Side-chain substitutions in a minibinder against FeoA

The starting design was a 90-residue minibinder modelled against FeoA, a small bacterial protein involved in iron transport. It sat with its third strand paired to a strand of the target. All structures and effects on binding described here came from computational prediction, and none was measured.

Target sequence: MNLLTAPINTPLKIIKVKMEGIQERQLSNMGFVTESEIMIISESSGNLIVNVKDCRVAIGKEIAQKIVVRTK

Starting binder sequence: GPILEKIVVSDLGNGLFLLSFYAKDDLGRPMVKRFTFLLGKGIKADEIDFSEDDVVKLVLEKLPGSDEKEVRKMVKEAMDEIREAVKKSN

The predicted pose of the binder on its target:
């Protein structure tokens, strides 16, 4: 499932990030890589605040739908 | 607890924004906390609809000595600044 449709406050693992180039590197630098843990802290109209690598990050819905996750 | 003094918005390109929360700790020493917005290259200003309440809660979690009314004002201004920056990029 993509991150946009994933359950809130649920431990998730990143399976795949469907991005290339500069944006992929920006995500990778913040811990958005395969097998990383991620949890959705809040959601508003598809825009997410998540916890990854013990850091809070706000993600727009365009990016959230490109991150494939599974429940742990 | 630590008290928020200032939020600075940095536009890092490609829909990446960094918010720097300048504060003072319990001993009056300066400190900074950072928060990242990954909005994407195609985001439109009217699509930036993060809950102001959730951002304010995040600030107060990290900087609990802060006044909620002032935090809400600063957060609102920072979010508007991001929206304006996105409008100029599009």
């Amino acid at each position: 499932m993509n991150l946009l449709t994933a359950p809130i406050n649920t431990p998730l693992k990143i399976i795949k990030v469907k991005m290339e180039g500069i944006q992929e590197r920006q995500l990778s630098n913040m811990g958005f890589v395969t097998e990383s843990e991620i949890m959705i802290i809040s959601e508003s109209s598809g825009n997410l605040i998540v916890n990854v690598k013990d850091c809070r990050v706000a993600i727009g819905k365009e990016i959230a739908q490109k991150i494939v996750v599974r429940t742990k | 607890g630590p008290i928020l003094e200032k939020i600075v918005v940095s536009d890092l390109g490609n829909g990446l924004f960094l918010l720097s929360f300048y504060a003072k700790d319990d001993l009056g020493r300066p400190m900074v906390k950072r928060f990242t917005f990954l909005l994407g290259k195609g985001i439109k200003a009217d699509e930036i609809d993060f809950s102001e309440d959730d951002v304010v809660k995040l600030v107060l979690e990290k900087l609990p000595g802060s006044d909620e009314k002032e935090v809400r004002k600063m957060v609102k201004e920072a979010m508007d600044e991001i929206r304006e920056a996105v409008k100029k990029s599009n």

Binder T36 and L38 joined the strands through backbone hydrogen bonds, both to target A58 and the latter also to G60. Their side chains lay against a hydrophobic patch around target M30, while binder F35, F37 and F50 gathered around target A58. The loop after the binder's third strand passed target E62, and its first helix reached target S42 and R56. Each candidate was made from, and compared with, the best design so far, called the template.

1. T36E/S51T changed a strand residue that rested on target M30 and V57 and a loop residue that grazed target S44. The candidate scored below the template, and its position on the target could not be modelled reliably. A charge beside the hydrophobic patch may have been unfavorable, although the two substitutions were not tested separately.

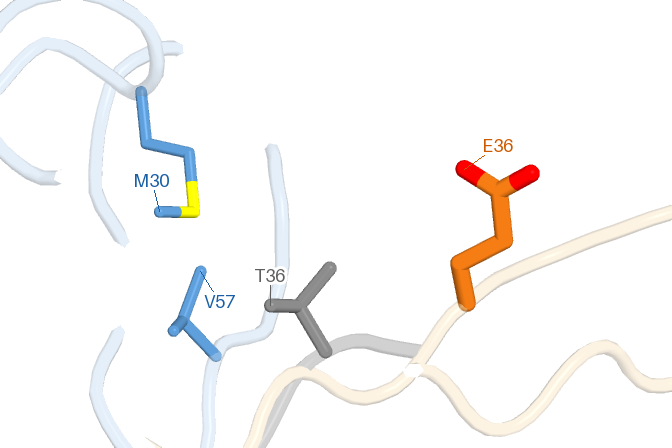
T36E is overlaid on the template's pose near target M30 and V57, with the old side chain gray, the new one orange and target residues blue. Throughout, dashed lines are the polar contacts of just the one model drawn; the text follows the consensus of the predictions, so the two can differ.

2. L39M replaced a loop leucine that lightly touched target G60, E62 and I63. Predicted affinity was lower, and no dependable binding arrangement emerged. The leucine's sparse contacts did not explain the result; its branched side chain may have helped shape the loop.

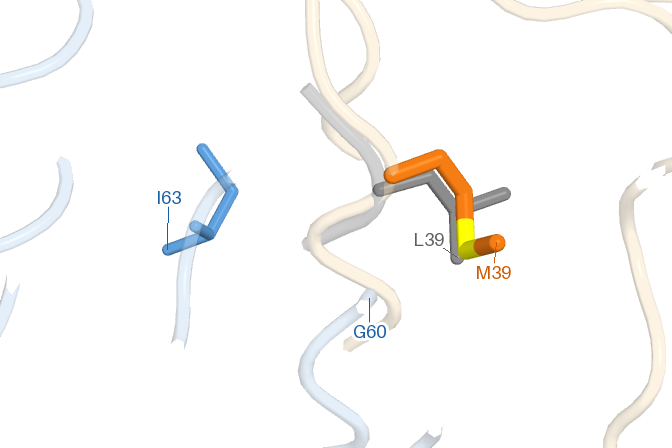
L39M is shown with target G60 and I63.

3. G40I added a side chain at the next loop position, where glycine only brushed target Q23, E62 and I63. The substitution was expected to hurt binding, and the binder's placement became uncertain. A bulky, nonpolar, beta-branched residue probably suited this partly polar site poorly.

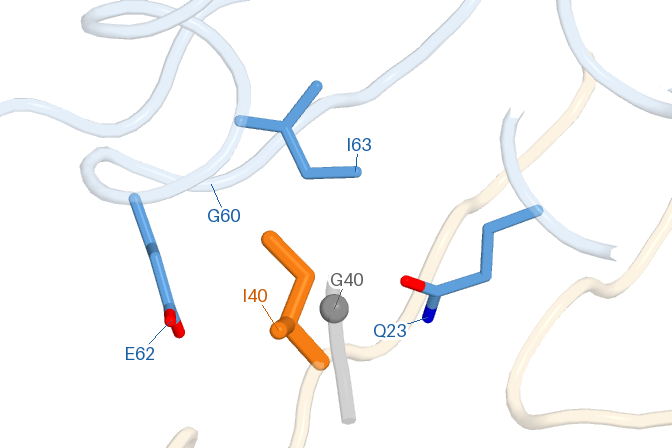
G40I is shown among target Q23, G60, E62 and I63.

4. V55I enlarged a residue of the first helix that made marginal contact with target I49. This candidate was predicted to bind much more tightly and became the template. Isoleucine still only grazed I49, and binder L38 lost its contact with target F32, so the contacts did not account for the gain. Improved packing within the binder was one possibility.

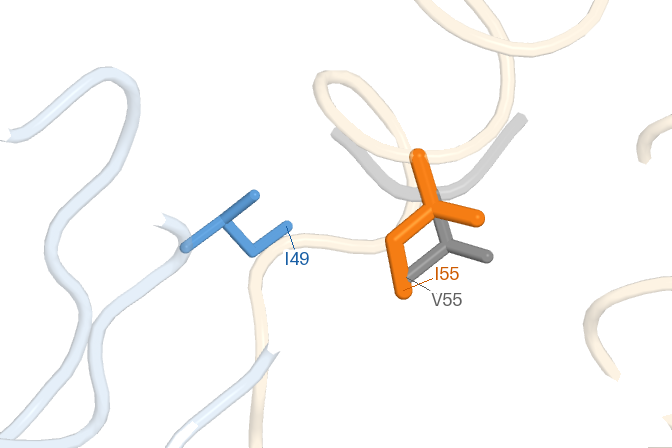
V55I is shown beside target I49.

5. T36F/L38V altered both strand-pairing residues. In the template, T36 touched target M30, while L38 touched target L27, M30, V57 and I59. The pair scored above the template and was carried forward. F36 lay against M30, V38 kept the leucine's contacts except V57, and the backbone bonds persisted, though binder F50 left target I49. Both new residues favor strands and plausibly suited the hydrophobic patch, but neither could be credited alone.

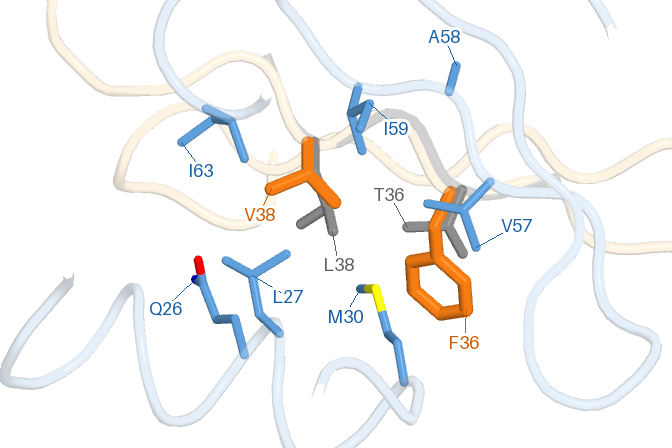
T36F and L38V are shown with target Q26, L27, M30, V57, A58, I59 and I63.

6. E47D/L58Q shortened a loop glutamate that formed a salt bridge with target K61 and a backbone hydrogen bond to target N47. It also replaced a helix leucine lying against target I41, I49 and R56. Predicted affinity was far lower. D47 merely skimmed N47, Q58 retained only R56, and the binder's hydrogen bonds to target E62 and S45 disappeared. Reduced reach and lost hydrophobic packing could both have contributed.

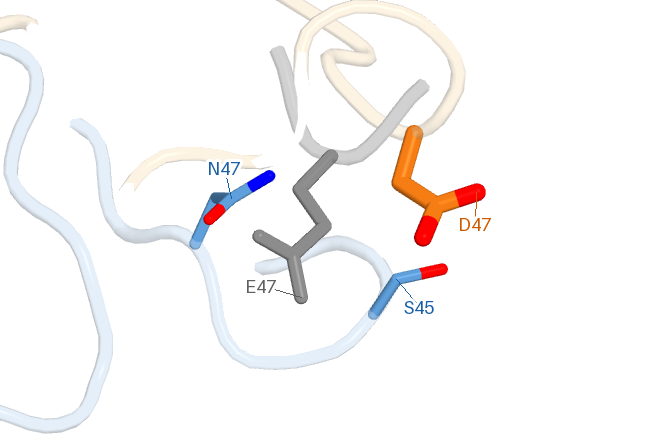
E47D is shown near target S45 and N47, with the template overlaid on the new pose.

7. F35L/G40D changed a strand phenylalanine that contacted target I49, R56, V57 and A58, together with the loop glycine near target Q23 and I63. The candidate scored far above the template and took its place. L35 kept R56 and V57. D40 settled against target G60 and E62 and hydrogen-bonded to the backbone of K61, E62 and I63. These residues begin a target helix, so aspartate probably capped its exposed amide groups, despite the nearby negative charge of E62. Binder F36 gained a backbone bond to target R56, and binder G13 and N14 reached target Q26 and I22, while binder G42 and E47 lost contacts. The share due to each substitution remained unresolved.

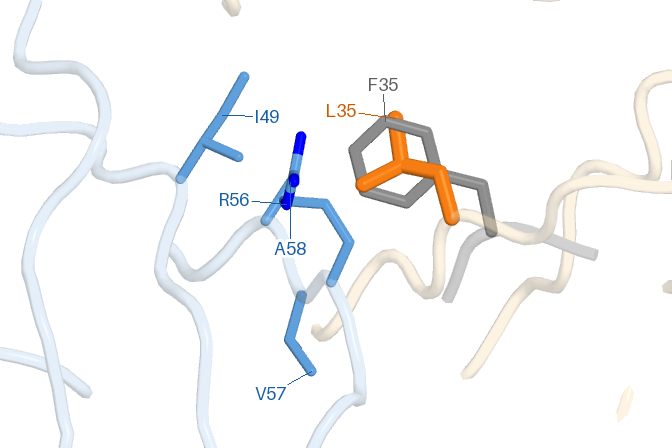
F35L is shown with target I49, R56, V57 and A58.

8. R34D reversed the charge of a strand residue in slight contact with target R56. The candidate was predicted to bind more weakly. Aspartate remained at the fringe of R56 and formed no salt bridge. The contacts offered no clear explanation, although aspartate's low preference for strands may have mattered.

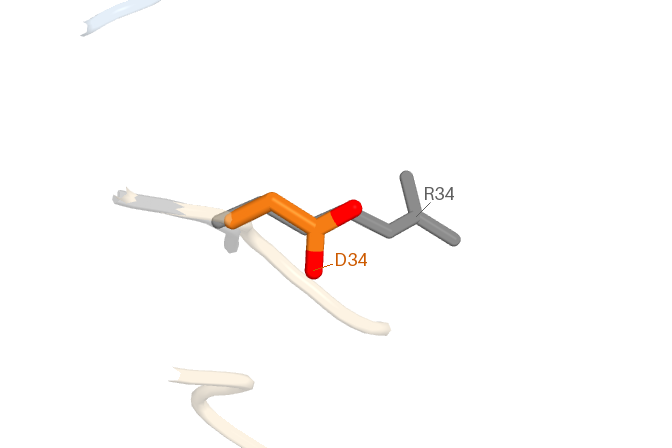
R34D is shown with no target residue near enough to be drawn.

9. F50W/S51H enlarged two loop residues, the first resting on target N47, A58 and I59 and the second just reaching target S44. The result scored below the template. W50 kept the same partners, and H51 met target S44, N47 and I49, with a hydrogen bond to the N47 backbone. Binder K41 also reached target Q23. Accommodating the larger rings may have cost more than the added contacts returned.

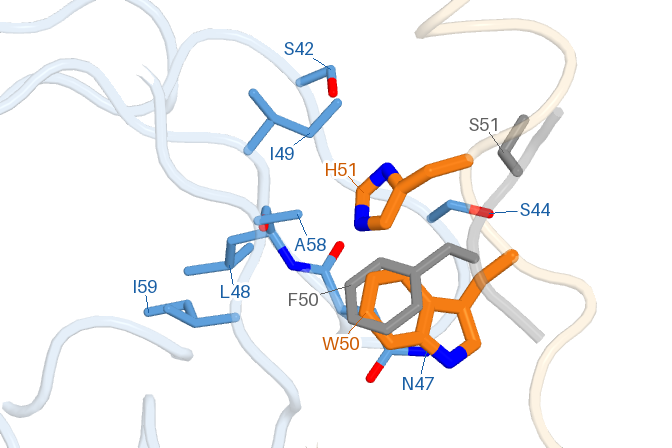
F50W and S51H are shown with target S42, S44, N47, L48, I49, A58 and I59.

10. D40V replaced the aspartate bonded to the backbone of target K61, E62 and I63. It was expected to hurt binding severely. Valine made no stable target contact, and the binder shifted: L35 lost its packing against target R56 and V57, and F36 moved from target M30 to I49 and R56. This single substitution suggested that polar contacts at position 40 helped hold the whole strand in place.

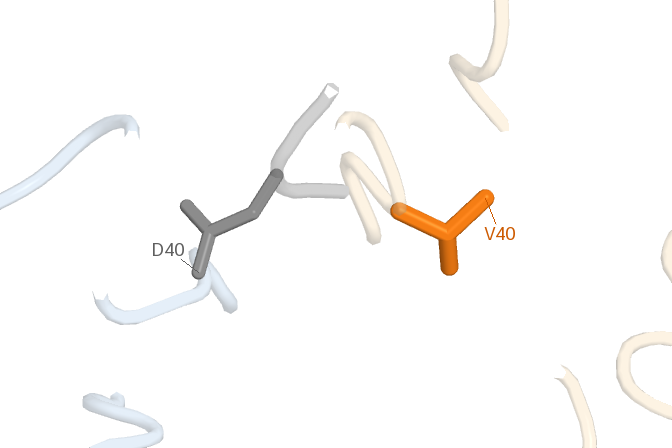
D40V is shown with the template overlaid on the new pose and no target residue close enough to draw.

11. F36M/D49E exchanged the strand phenylalanine on target M30 and V57 and lengthened a loop aspartate hydrogen-bonded to target N47. Predicted affinity was lower. M36 preserved the packing partners and strand pairing, E49 bonded to target S44 and S45 instead, and binder G13 lost its bond to target Q26. Either the more flexible methionine or the redirected loop could have been responsible.

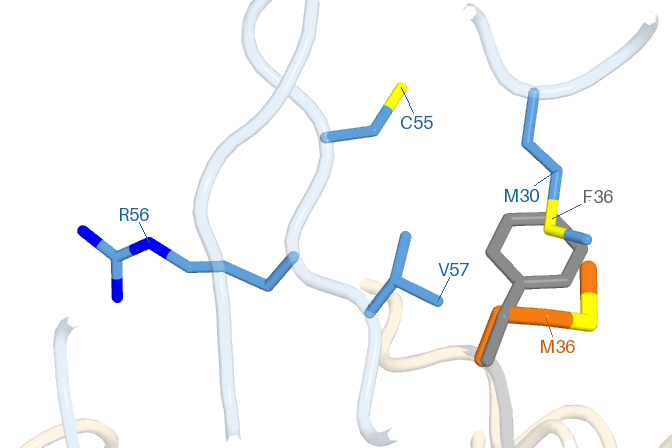
F36M is shown with target M30, C55, R56 and V57.

12. N14Q lengthened a loop residue that leaned on target I22. The candidate scored about level with the template, which was retained. Q14 kept that contact and added a backbone hydrogen bond to target Q26. This peripheral position apparently accepted either amide.

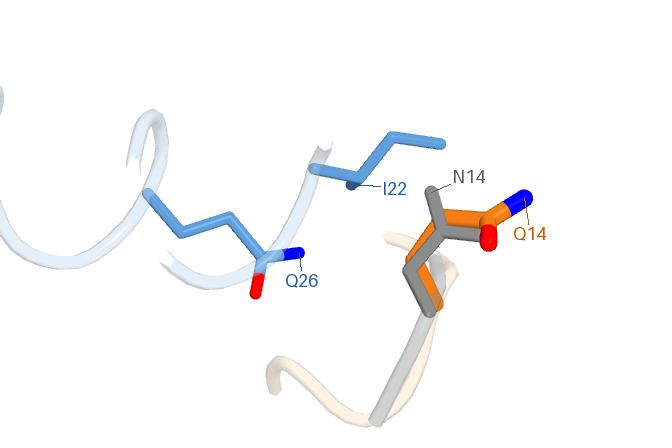
N14Q is shown beside target I22 and Q26.

13. F36M/D40I changed the ring lying on target M30 and V57 and the aspartate at the start of the target helix. Binding was predicted to be much weaker. I40 found no lasting partner, and the binder slipped, with F37 taking over the contact with M30 and the backbone pairing with target A58. The displacement recalled D40V and pointed toward the lost cap, though methionine may have added to the cost.

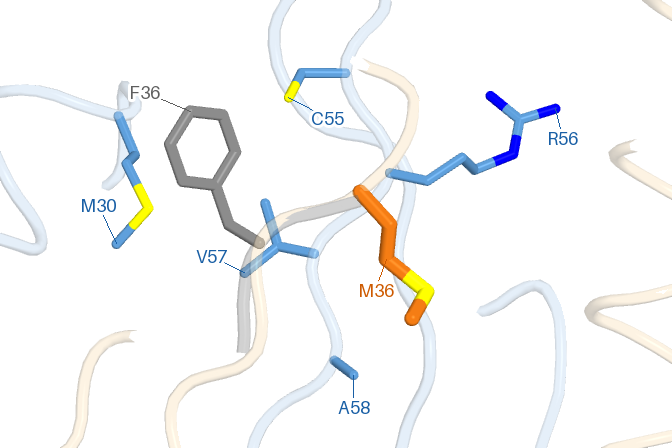
F36M is shown with target M30, C55, R56, V57 and A58.

14. D40I/D49E replaced two loop aspartates, one bonded to the backbone of target K61 through I63 and the other to target N47. The candidate scored far below the template and yielded no reliable model of the complex. Its contacts were therefore unknown, but the outcome agreed with the earlier results for nonpolar residues at position 40.

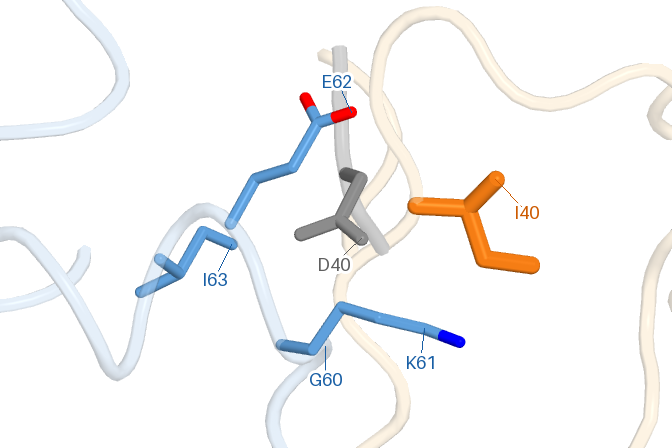
D40I is overlaid on the template's pose beside target G60, K61, E62 and I63.

15. L39K/D49E altered a loop leucine with a backbone hydrogen bond to target Q23, along with the aspartate bonded to target N47. Together they were expected to hurt binding greatly. Both new residues still bonded to those partners, but binder V38 lost target M30 and its backbone bond to G60, and binder F50 traded target I59 for L48 and I49. The loop changes may have loosened the end of the paired strand.

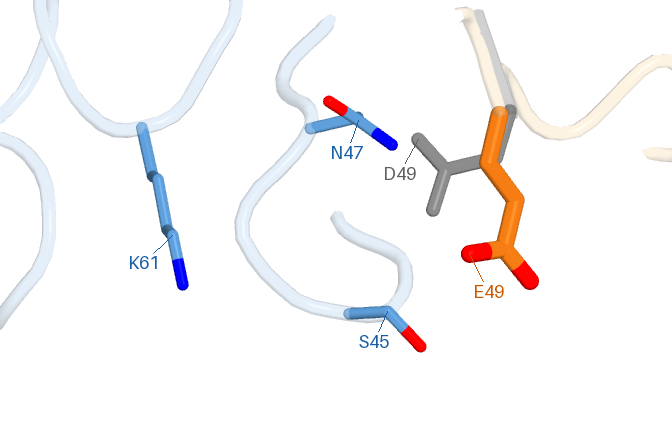
D49E is shown with target S45, N47 and K61.

16. D54S/I55F changed neighbors in the first helix, where D54 hydrogen-bonded to target S42 and I55 grazed target I49. Predicted affinity was much lower. F55 now packed against I49, but S54 lost S42 and only brushed target S44. Binder L35 left target V57, and the bonds from binder V38 and D40 to target G60 and K61, respectively, disappeared. The larger ring, the missing aspartate or both may have disturbed the binder's seating.

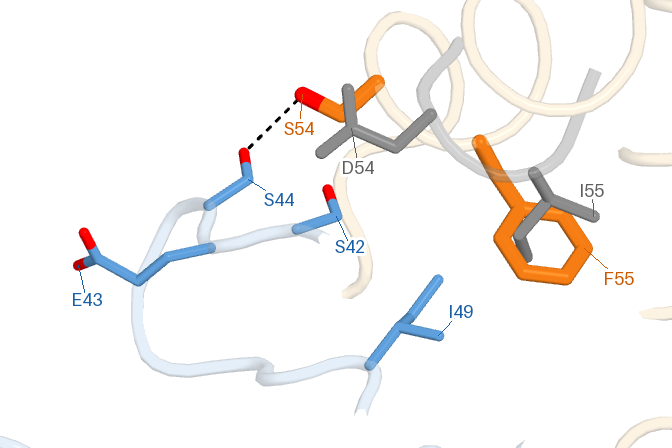
D54S and I55F are shown with target S42, E43, S44 and I49.

17. L35N put a polar side chain of similar size in place of the leucine against target R56 and V57. The candidate was predicted to bind far more weakly. N35 retained only R56, and although binder F36 gained target C55, the hydrogen bonds to target Q23 and N47 were lost. Since both phenylalanine and leucine had served here, the position probably needed a hydrophobic residue compatible with a strand.

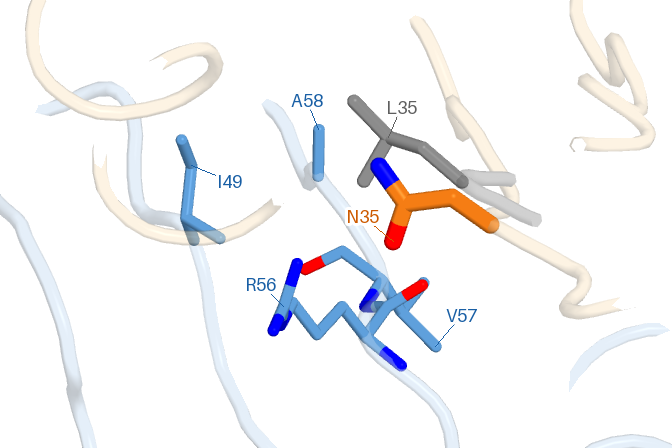
L35N is shown with target I49, R56, V57 and A58.

18. F37V/D40R reduced a strand residue lying on target A58 and reversed the charge of the aspartate bonded to the target helix. Predicted affinity was essentially unchanged, and the template was kept. V37 scarcely reached A58, while R40 lay along target E62 and I63 and formed a salt bridge with E62. Binder V38 lost target M30 and its bond to G60. The salt bridge may have offset these losses and the missing cap, suggesting a second polar way to engage this site.

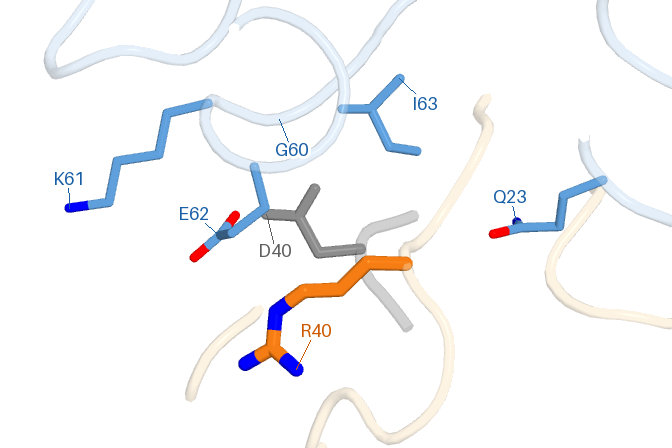
D40R is shown with target Q23, G60, K61, E62 and I63.

The best design overall was candidate 7, which carried F35L/T36F/L38V/G40D/V55I and was predicted to bind far more tightly than the starting design, with a confidently modelled interface.

Final binder sequence: GPILEKIVVSDLGNGLFLLSFYAKDDLGRPMVKRLFFVLDKGIKADEIDFSEDDIVKLVLEKLPGSDEKEVRKMVKEAMDEIREAVKKSN

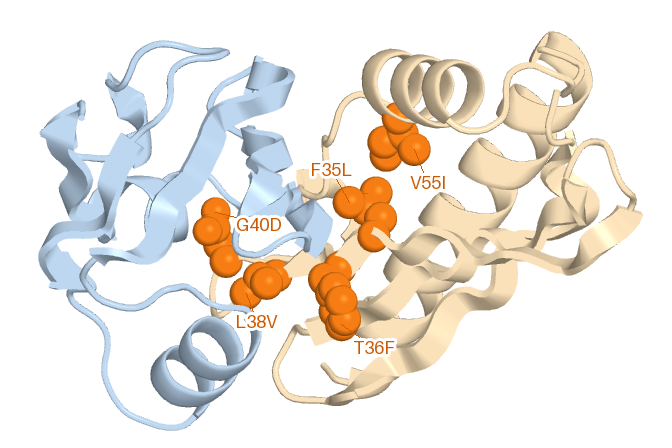
The final complex is shown with the target pale blue, the binder pale orange and the side chains that differ from the start as orange spheres.

The predictions favored a binder that paired its third strand with the backbone of target R56, A58 and G60 through positions 36 and 38. Hydrophobic side chains suited this strand, with leucine at 35, phenylalanine at 36 and valine at 38 together covering target L27, M30, V57 and I59. At binder position 40, the models favored a charged side chain that engaged the nearby target helix. Aspartate did so through the helix backbone, and arginine, tested only alongside F37V, scored comparably while pairing with target E62.

Around this core, the predictions favored isoleucine at binder position 55 and retention of R34 and L39. Evidence from paired substitutions also supported keeping binder D49 and D54 for hydrogen bonds, and F50 and L58 for hydrophobic packing. The clearest things to avoid were valine or isoleucine at 40 and a small polar residue such as asparagine at 35. Candidates with larger rings at 50 and 51, or at 55, gained contacts yet scored lower, so the predictions favored a well-seated strand and a polar anchor after it over added bulk.